Designing a nanobody against the bacterial chaperone DnaJ

The nanobody covered a mostly helical surface of DnaJ, where a few nonpolar side chains lay among many charged ones. Every structure and every effect on binding described here came from computer prediction, not from a laboratory experiment.

Target sequence: MGKYEEITKARKVLGLKEVATLQDIKNRYRELLKEWHPDLSNDNKEIRREKTVEIISAYRALMDYCEQYRFSFSKEEVEKYISPEEMWAKRFGRDPIWGNYSDDEQDEGI

Starting nanobody: QVQLVESGGGLVQPGRSLRLSCAASGYFVGYLDMAWYRQAPGKQRELVASISYRGSINYADSVKGRFTISRDNGKNTVYLQMNSLKPEDTAVYYCNVRIIDYWGQGTQVTVSS

Residues are numbered sequentially along each chain, not by an antibody scheme. In the starting model, the binder's CDR1 loop lay along the target's Val53, Ser57, Arg60 and Ala61 and reached Glu6. CDR2 met the target's Arg60 and Glu67, while CDR3 contacted His37, Arg49, Thr52, Val53 and Ile56. Each mutant was made from, and compared with, the best design so far, called the current lead.

1. Against the target, the Asp101Ala mutant was predicted to perform on par with the current lead, the starting design. The binder's Asp101, in CDR3, had only grazed the target's Arg49, and alanine made no lasting contact. The binder's Tyr102 gained a hydrogen bond to the target's Glu50. The acidic side chain seemed to contribute little in this setting, and the edit was not kept.

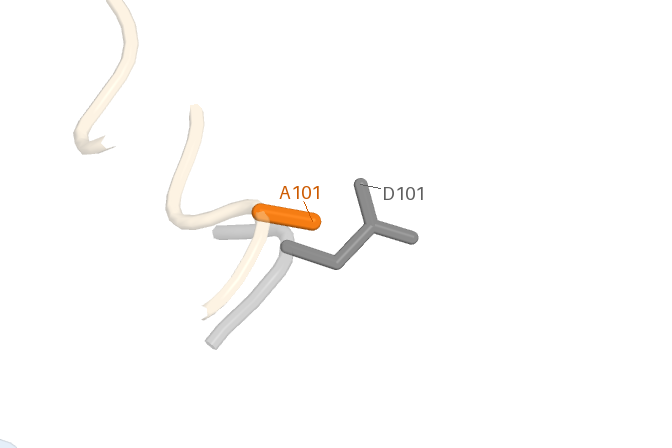
Asp101Ala is shown with no target residue near enough to draw; in the close-ups, old side chains are gray, new ones orange and target residues blue. Only one of the repeated predictions is pictured each time, with dashes for its possible hydrogen bonds; the text follows the consensus of the predictions, so the two can differ.

2. I'd call Tyr31Asp a loser for predicted binding. The binder's Tyr31, in CDR1, had hydrogen-bonded to the target's Glu6, rested against Ser57, Arg60 and Ala61, and made a backbone hydrogen bond to Arg60. The mutant could not be placed reliably on the target. Aspartate probably lacked the ring's reach and surface, and its charge would be a poor match for Glu6.

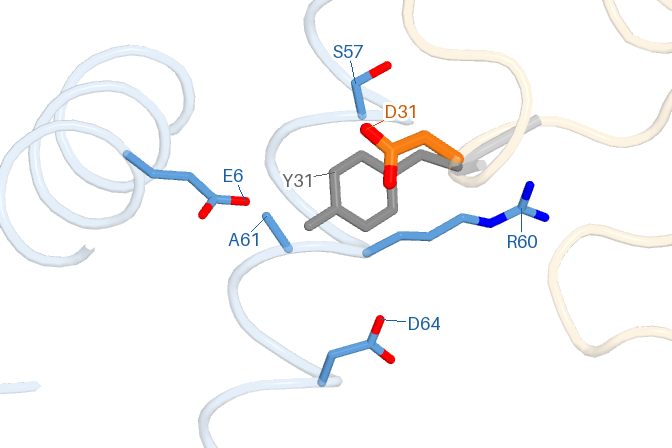
Tyr31Asp is laid onto the earlier design's pose, with the target's Glu6, Ser57, Arg60, Ala61 and Asp64.

3. The same position received another edit, Tyr31Val, and predicted binding declined. No trustworthy arrangement of the two proteins emerged. Valine is nonpolar and uncharged, so an unwelcome charge could not be the whole story at this position. More likely, a short side chain could neither cover the target's helix around Ala61 nor reach Glu6.

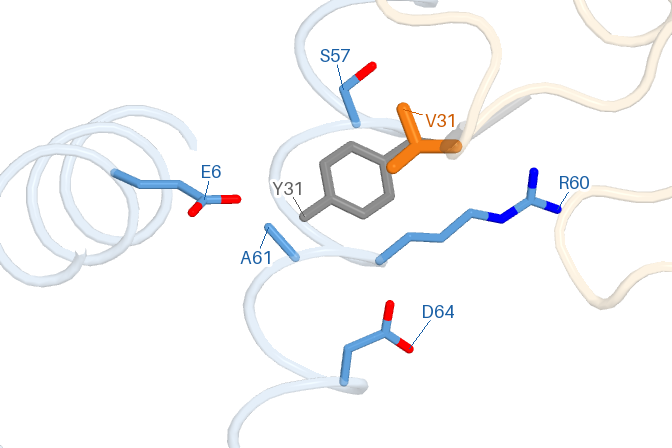
Tyr31Val is superimposed on the earlier pose, beside the target's Glu6, Ser57, Arg60, Ala61 and Asp64.

4. Against the current lead, the mutant combining Tyr53Gln, Ile99Tyr and Ile100Trp lost on predicted affinity. In CDR2, the binder's Tyr53 had leaned on the target's Arg60. In CDR3, Ile99 had touched the target's Ile56 and made a backbone hydrogen bond to His37, while Ile100 lay against Arg49, Thr52 and Val53. The mutant's placement was uncertain. Larger rings may have crowded CDR3, but no single edit could be blamed from this result.

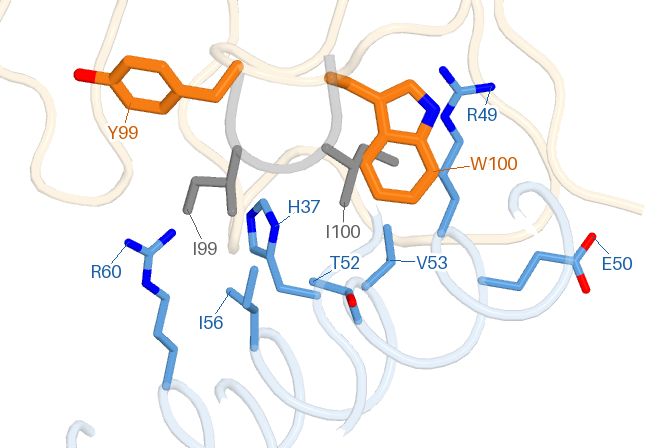
Ile99Tyr and Ile100Trp are laid onto the earlier pose, with the target's His37, Arg49, Glu50, Thr52, Val53, Ile56 and Arg60.

5. The mutant carrying Leu32Ser, Tyr53His and Tyr102Arg was predicted to perform worse against the target than the current lead. The original binder residues had rested on the target's Val53, Arg60 and Arg49, respectively, and no dependable complex was obtained without them. Serine offered less nonpolar surface, histidine a smaller ring, and arginine a positive charge near Arg49. Any of these could have mattered.

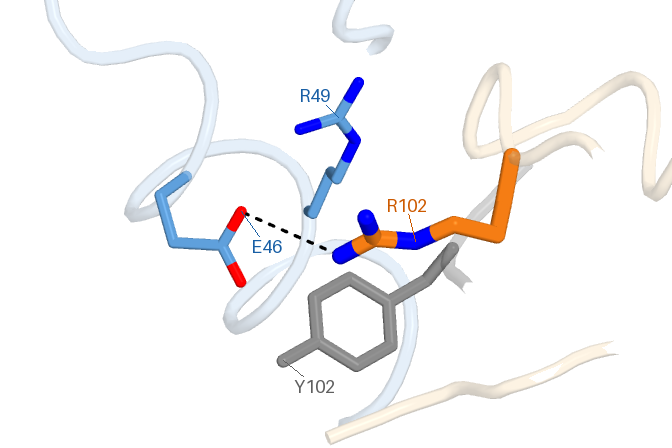
Tyr102Arg is shown near the target's Glu46 and Arg49.

6. I'd call Tyr31Ser another loser in the predictions of binding. Serine retained a hydroxyl group, but held it close to the backbone, probably too far from the target's Glu6, and had no ring to lay against Arg60 and Ala61. The model again settled on no convincing placement. Charged, nonpolar and polar replacements had now all fared worse here, which pointed to their shared small size.

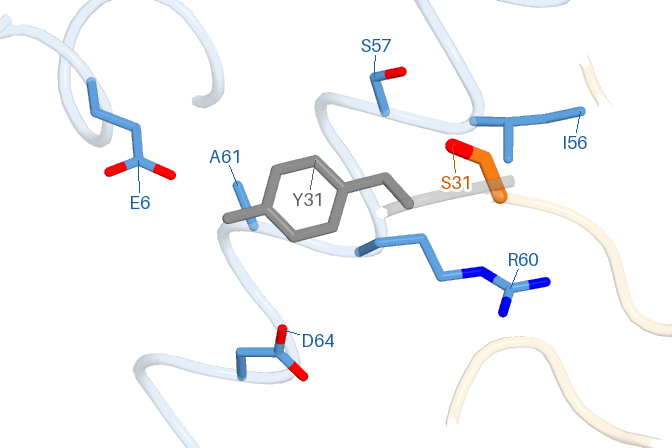
Tyr31Ser is shown with the target's Glu6, Ile56, Ser57, Arg60, Ala61 and Asp64.

7. The edit Asp33Lys was made in CDR1, and the computed outcome for binding was a decline. The binder's Asp33 had formed a salt bridge, a close pairing of opposite charges, with the target's Arg60. The mutant's position on the target was unresolved. Reversing the charge presumably turned an attraction into a repulsion.

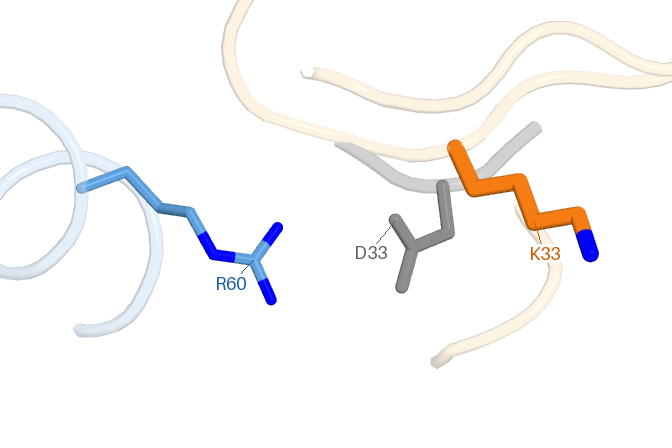
Asp33Lys is shown beside the target's Arg60.

8. Against the current lead, Tyr53Gln on its own lost on modelled affinity, and gave no reliable complex. The binder's tyrosine had lain against the target's Arg60. An aromatic face suits arginine's flat, positively charged end, and flexible glutamine was probably a poor substitute. This edit was enough to do harm alone, so mutant 4 said little about its CDR3 edits.

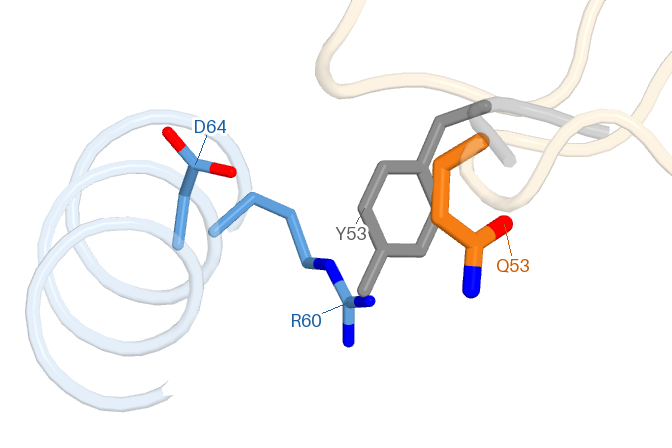
Tyr53Gln is shown with the target's Arg60 and Asp64.

9. Against the target, the Leu32Ser mutant was expected to perform worse than the current lead. The binder's Leu32, in CDR1, had sat against the target's Val53, a pairing of nonpolar side chains that keeps water off both. With serine, the binding arrangement became uncertain, plausibly because a small polar group left that patch uncovered. Mutant 5 therefore could not be read as a verdict on Tyr53His or Tyr102Arg.

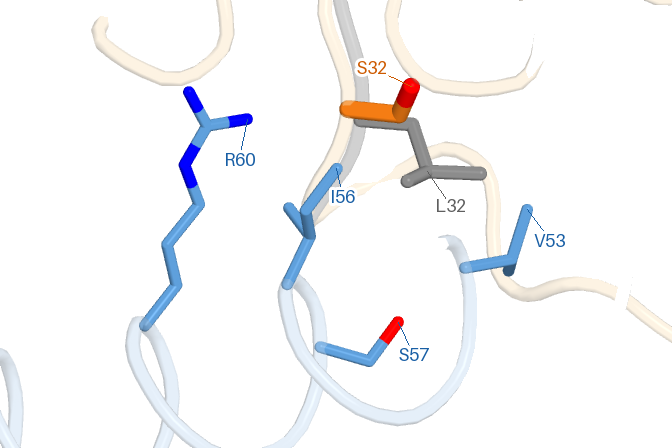
Leu32Ser is placed on the earlier design's pose, near the target's Val53, Ile56, Ser57 and Arg60.

10. I'd call the combination of Tyr27Gln, Asp33Tyr and Tyr53Glu a loser for predicted binding. It removed the binder's CDR1 ring at position 27 from the target's Val53, along with both the salt bridge and the Tyr53 contact at Arg60. No credible placement was found. Exchanging the positions of acid and ring around Arg60 did not evidently compensate, though the Tyr27 edit clouded that reading. The starting design remained the current lead.

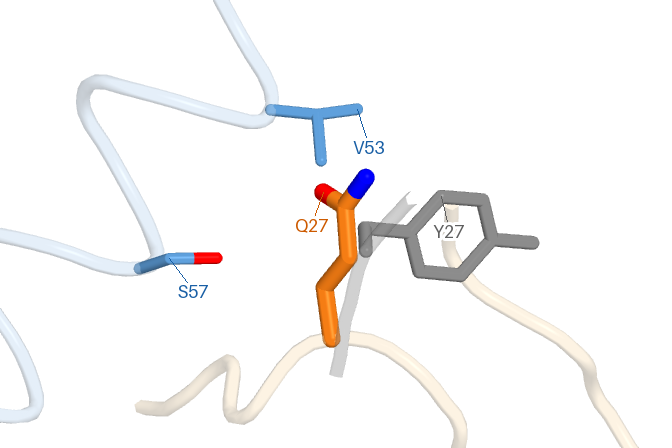
Tyr27Gln is shown with the target's Val53 and Ser57.

11. The edit Ile100Ala was made in CDR3, and predicted binding improved. Alanine still touched the target's Thr52 and Val53 but gave up isoleucine's contact with Arg49, which now formed a salt bridge with the binder's Asp101. The binder's Tyr102 gained contact with the target's Glu50, and Tyr27 picked up Ser57 as Tyr31 let go of it. A smaller side chain may have let the loop settle more comfortably against the helix. This mutant became the current lead.

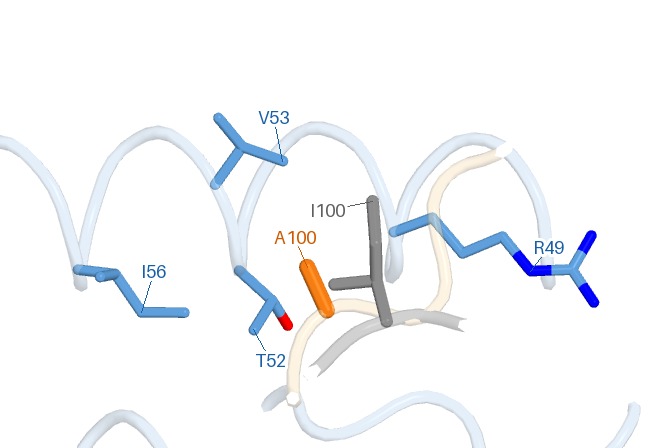
Ile100Ala is shown with the target's Arg49, Thr52, Val53 and Ile56.

12. Against the current lead, Tyr102Val won on predicted affinity. The binder's tyrosine had pressed against the target's Arg49, Glu50 and Val53, whereas valine only brushed Arg49 and Val53. Meanwhile Val2, in the binder's framework, gained a backbone hydrogen bond to the target's Glu50. Removing the ring may have let the start of the chain approach the helix, since position 102's own contacts did not explain the gain. The edit was carried forward with Ile100Ala.

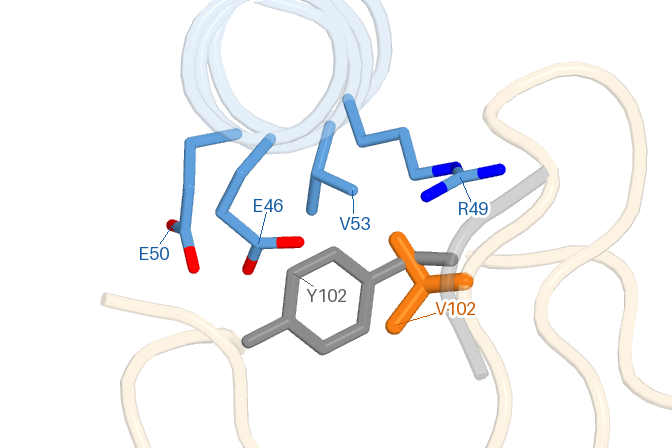
Tyr102Val is shown with the target's Glu46, Arg49, Glu50 and Val53.

13. Against the target, the mutant with Val29Ile, Gly30Lys and Tyr31Trp, all in CDR1, was predicted to perform better than the current lead. Position 29 made no stable contact before or after, and Lys30 just reached the target's Glu6, which glycine had not. Trp31 preserved the hydrogen bonds to Glu6 and Arg60, lay across Ser57, Arg60 and Ala61, and extended to Asp64. Elsewhere, the binder's Leu32 gained the target's Ile56 and Tyr27 lost Glu54. The binder's Val2 traded its Glu50 hydrogen bond and its Val53 contact for contact with Arg49. Tryptophan's broad ring and hydrogen-bond donor suited the site, but no edit was tested separately, so the credit belonged to the group. All three entered the current lead.

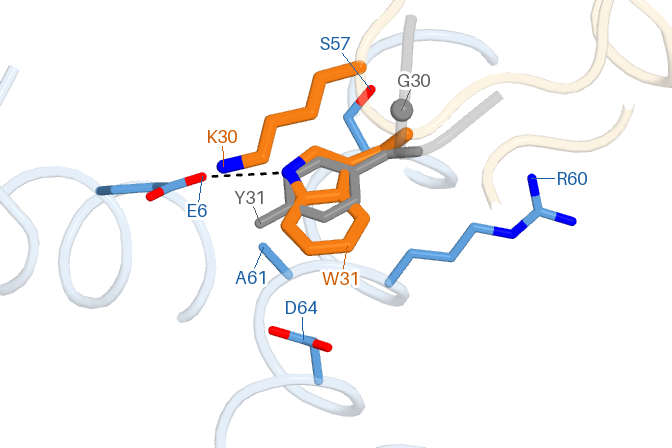
Tyr31Trp and Gly30Lys are shown with the target's Glu6, Ser57, Arg60, Ala61 and Asp64.

14. I'd call Ser52Thr neutral for predicted binding. Neither serine nor threonine at this CDR2 position of the binder held a contact with the target, so the extra methyl group apparently had nothing to engage or disturb. The current lead kept its serine.

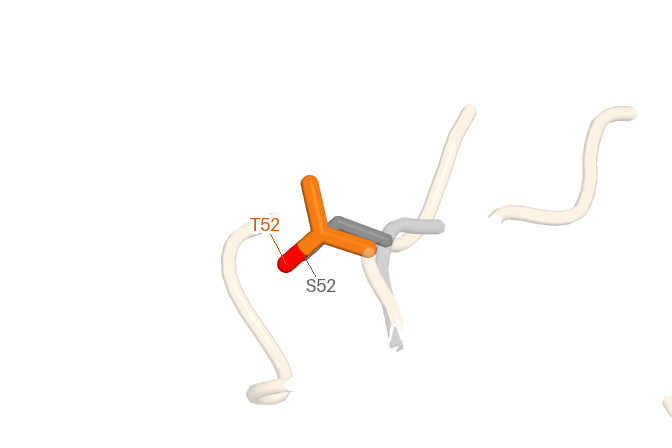
Ser52Thr is shown with no target residue close enough to draw.

15. The edit Arg98Trp was made in CDR3, and the modelled outcome for binding was a decline. Both side chains merely skimmed the target's Ile56, and the binder's Val2 lost its contact with Arg49. The contacts at position 98 did not explain the result, though an indirect effect on the loop's shape was possible. Arg98 stayed.

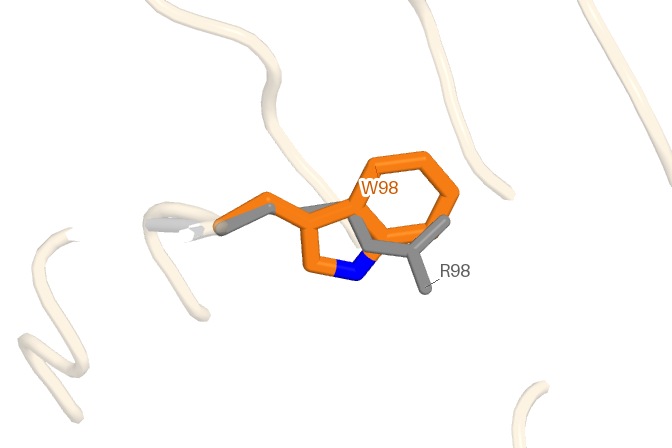
Arg98Trp is shown without target residues, as none lay near enough.

16. Against the current lead, Ala100Leu lost heavily on predicted affinity. Leucine kept the contacts with the target's Thr52 and Val53 and added Pro38. However, the binder's Val2 came away from Arg49 and its Leu32 from Ile56, while Asp101 moved away from the target's like-charged Asp39. Neither the new contact nor that relief was enough. With alanine preferred over both isoleucine and leucine, bulk here probably propped the binder away from the helix. Alanine was retained.

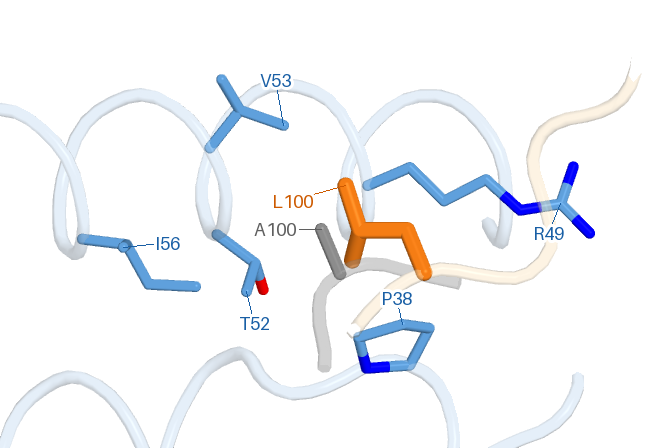
Ala100Leu is shown with the target's Pro38, Arg49, Thr52, Val53 and Ile56.

17. Against the target, the Arg54Tyr mutant was computed to perform worse than the current lead. The binder's Arg54, in CDR2, had formed a salt bridge with the target's Glu67, while tyrosine found no lasting partner. The binder's Val2 also lost the target's Arg49. This acidic edge of the site seemed to call for a long, positively charged side chain, and the edit was dropped.

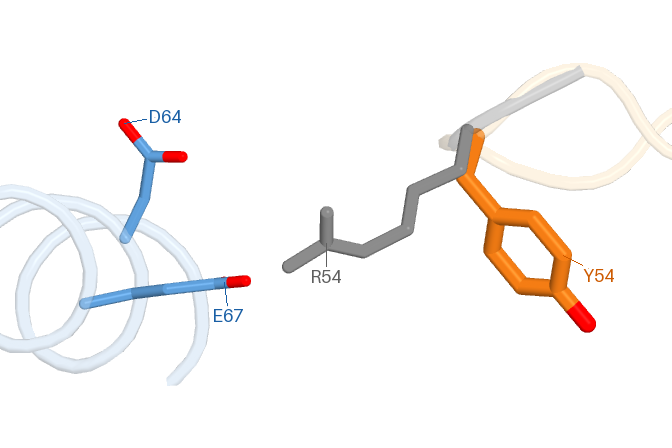
Arg54Tyr is shown with the target's Asp64 and Glu67.

18. I'd call the combination of Asp33Ser, Tyr53Ser and Asp101Met a loser for predicted binding, and by a wide margin. The serines removed the binder's acid and ring from the target's Arg60. Methionine replaced an aspartate that sat near the target's Asp39 and made a backbone hydrogen bond to Arg49. The complex could not be modelled with any certainty. Stripping Arg60 of those partners was a plausible cause, although the edits could not be separated.

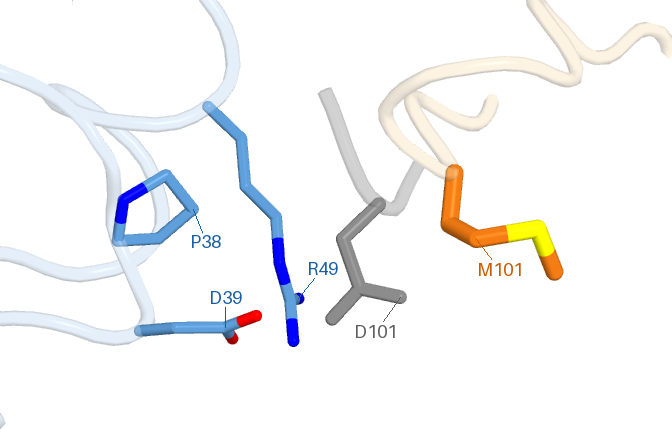
Asp101Met is shown with the target's Pro38, Asp39 and Arg49.

19. The edit Tyr53Arg was made in CDR2, and predicted binding declined sharply. The new arginine still lay against the target's Arg60, but brought a like charge close to it, and the binder's Val2 lost contact with Arg49. Repulsion probably compounded the loss of the aromatic face, which had seemed costly even with uncharged glutamine. Tyr53 was kept.

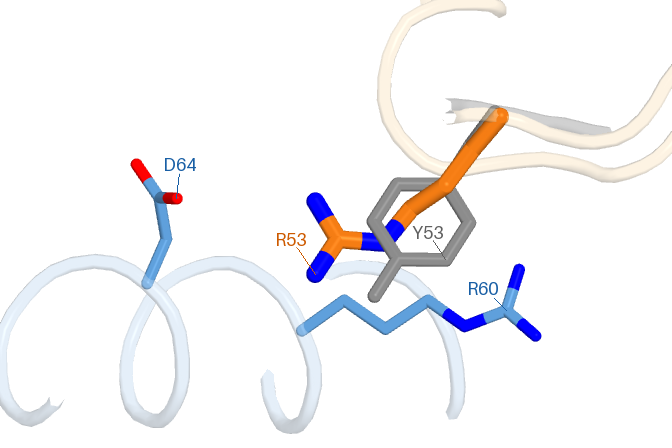
Tyr53Arg is shown with the target's Arg60 and Asp64.

The best design overall was mutant 13, carrying Val29Ile, Gly30Lys, Tyr31Trp, Ile100Ala and Tyr102Val. It was predicted to bind far better than the starting nanobody, and its interface was modelled with confidence.

Final nanobody: QVQLVESGGGLVQPGRSLRLSCAASGYFIKWLDMAWYRQAPGKQRELVASISYRGSINYADSVKGRFTISRDNGKNTVYLQMNSLKPEDTAVYYCNVRIADVWGQGTQVTVSS

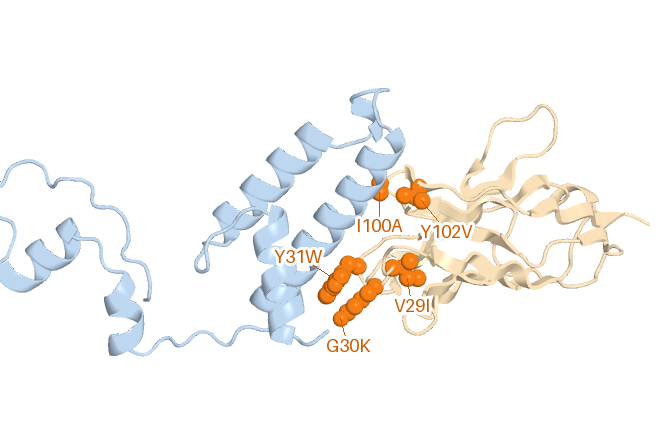
The whole final complex is shown with the target in pale blue, the binder in pale orange and the side chains that differ from the start as orange spheres.

For this target, the predictions favored a binder built around DnaJ's Arg60, with an acid at binder position 33 and tyrosine at 53. Position 31 called for a large aromatic side chain able to cover the target's Ser57, Arg60 and Ala61 and hydrogen-bond to Glu6. Tyrosine and tryptophan both did so, though tryptophan was tried only alongside other edits. The binder's Arg54 suited the target's Glu67, and its nonpolar Leu32 suited Val53 and Ile56. The binder's Tyr27 and Ile99 also touched that nonpolar patch, and the Ile99 backbone bonded to the target's His37, but neither was tested alone.

Near the target's Arg49, Thr52 and Val53, the predictions favored compact nonpolar side chains, alanine at binder position 100 and valine at 102, with the framework's Val2 lying close to the helix. They argued against short side chains at binder position 31, serine at 32, positive charge at 33 or 53, loss of the Glu67 salt bridge, tryptophan at 98 and added bulk at 100.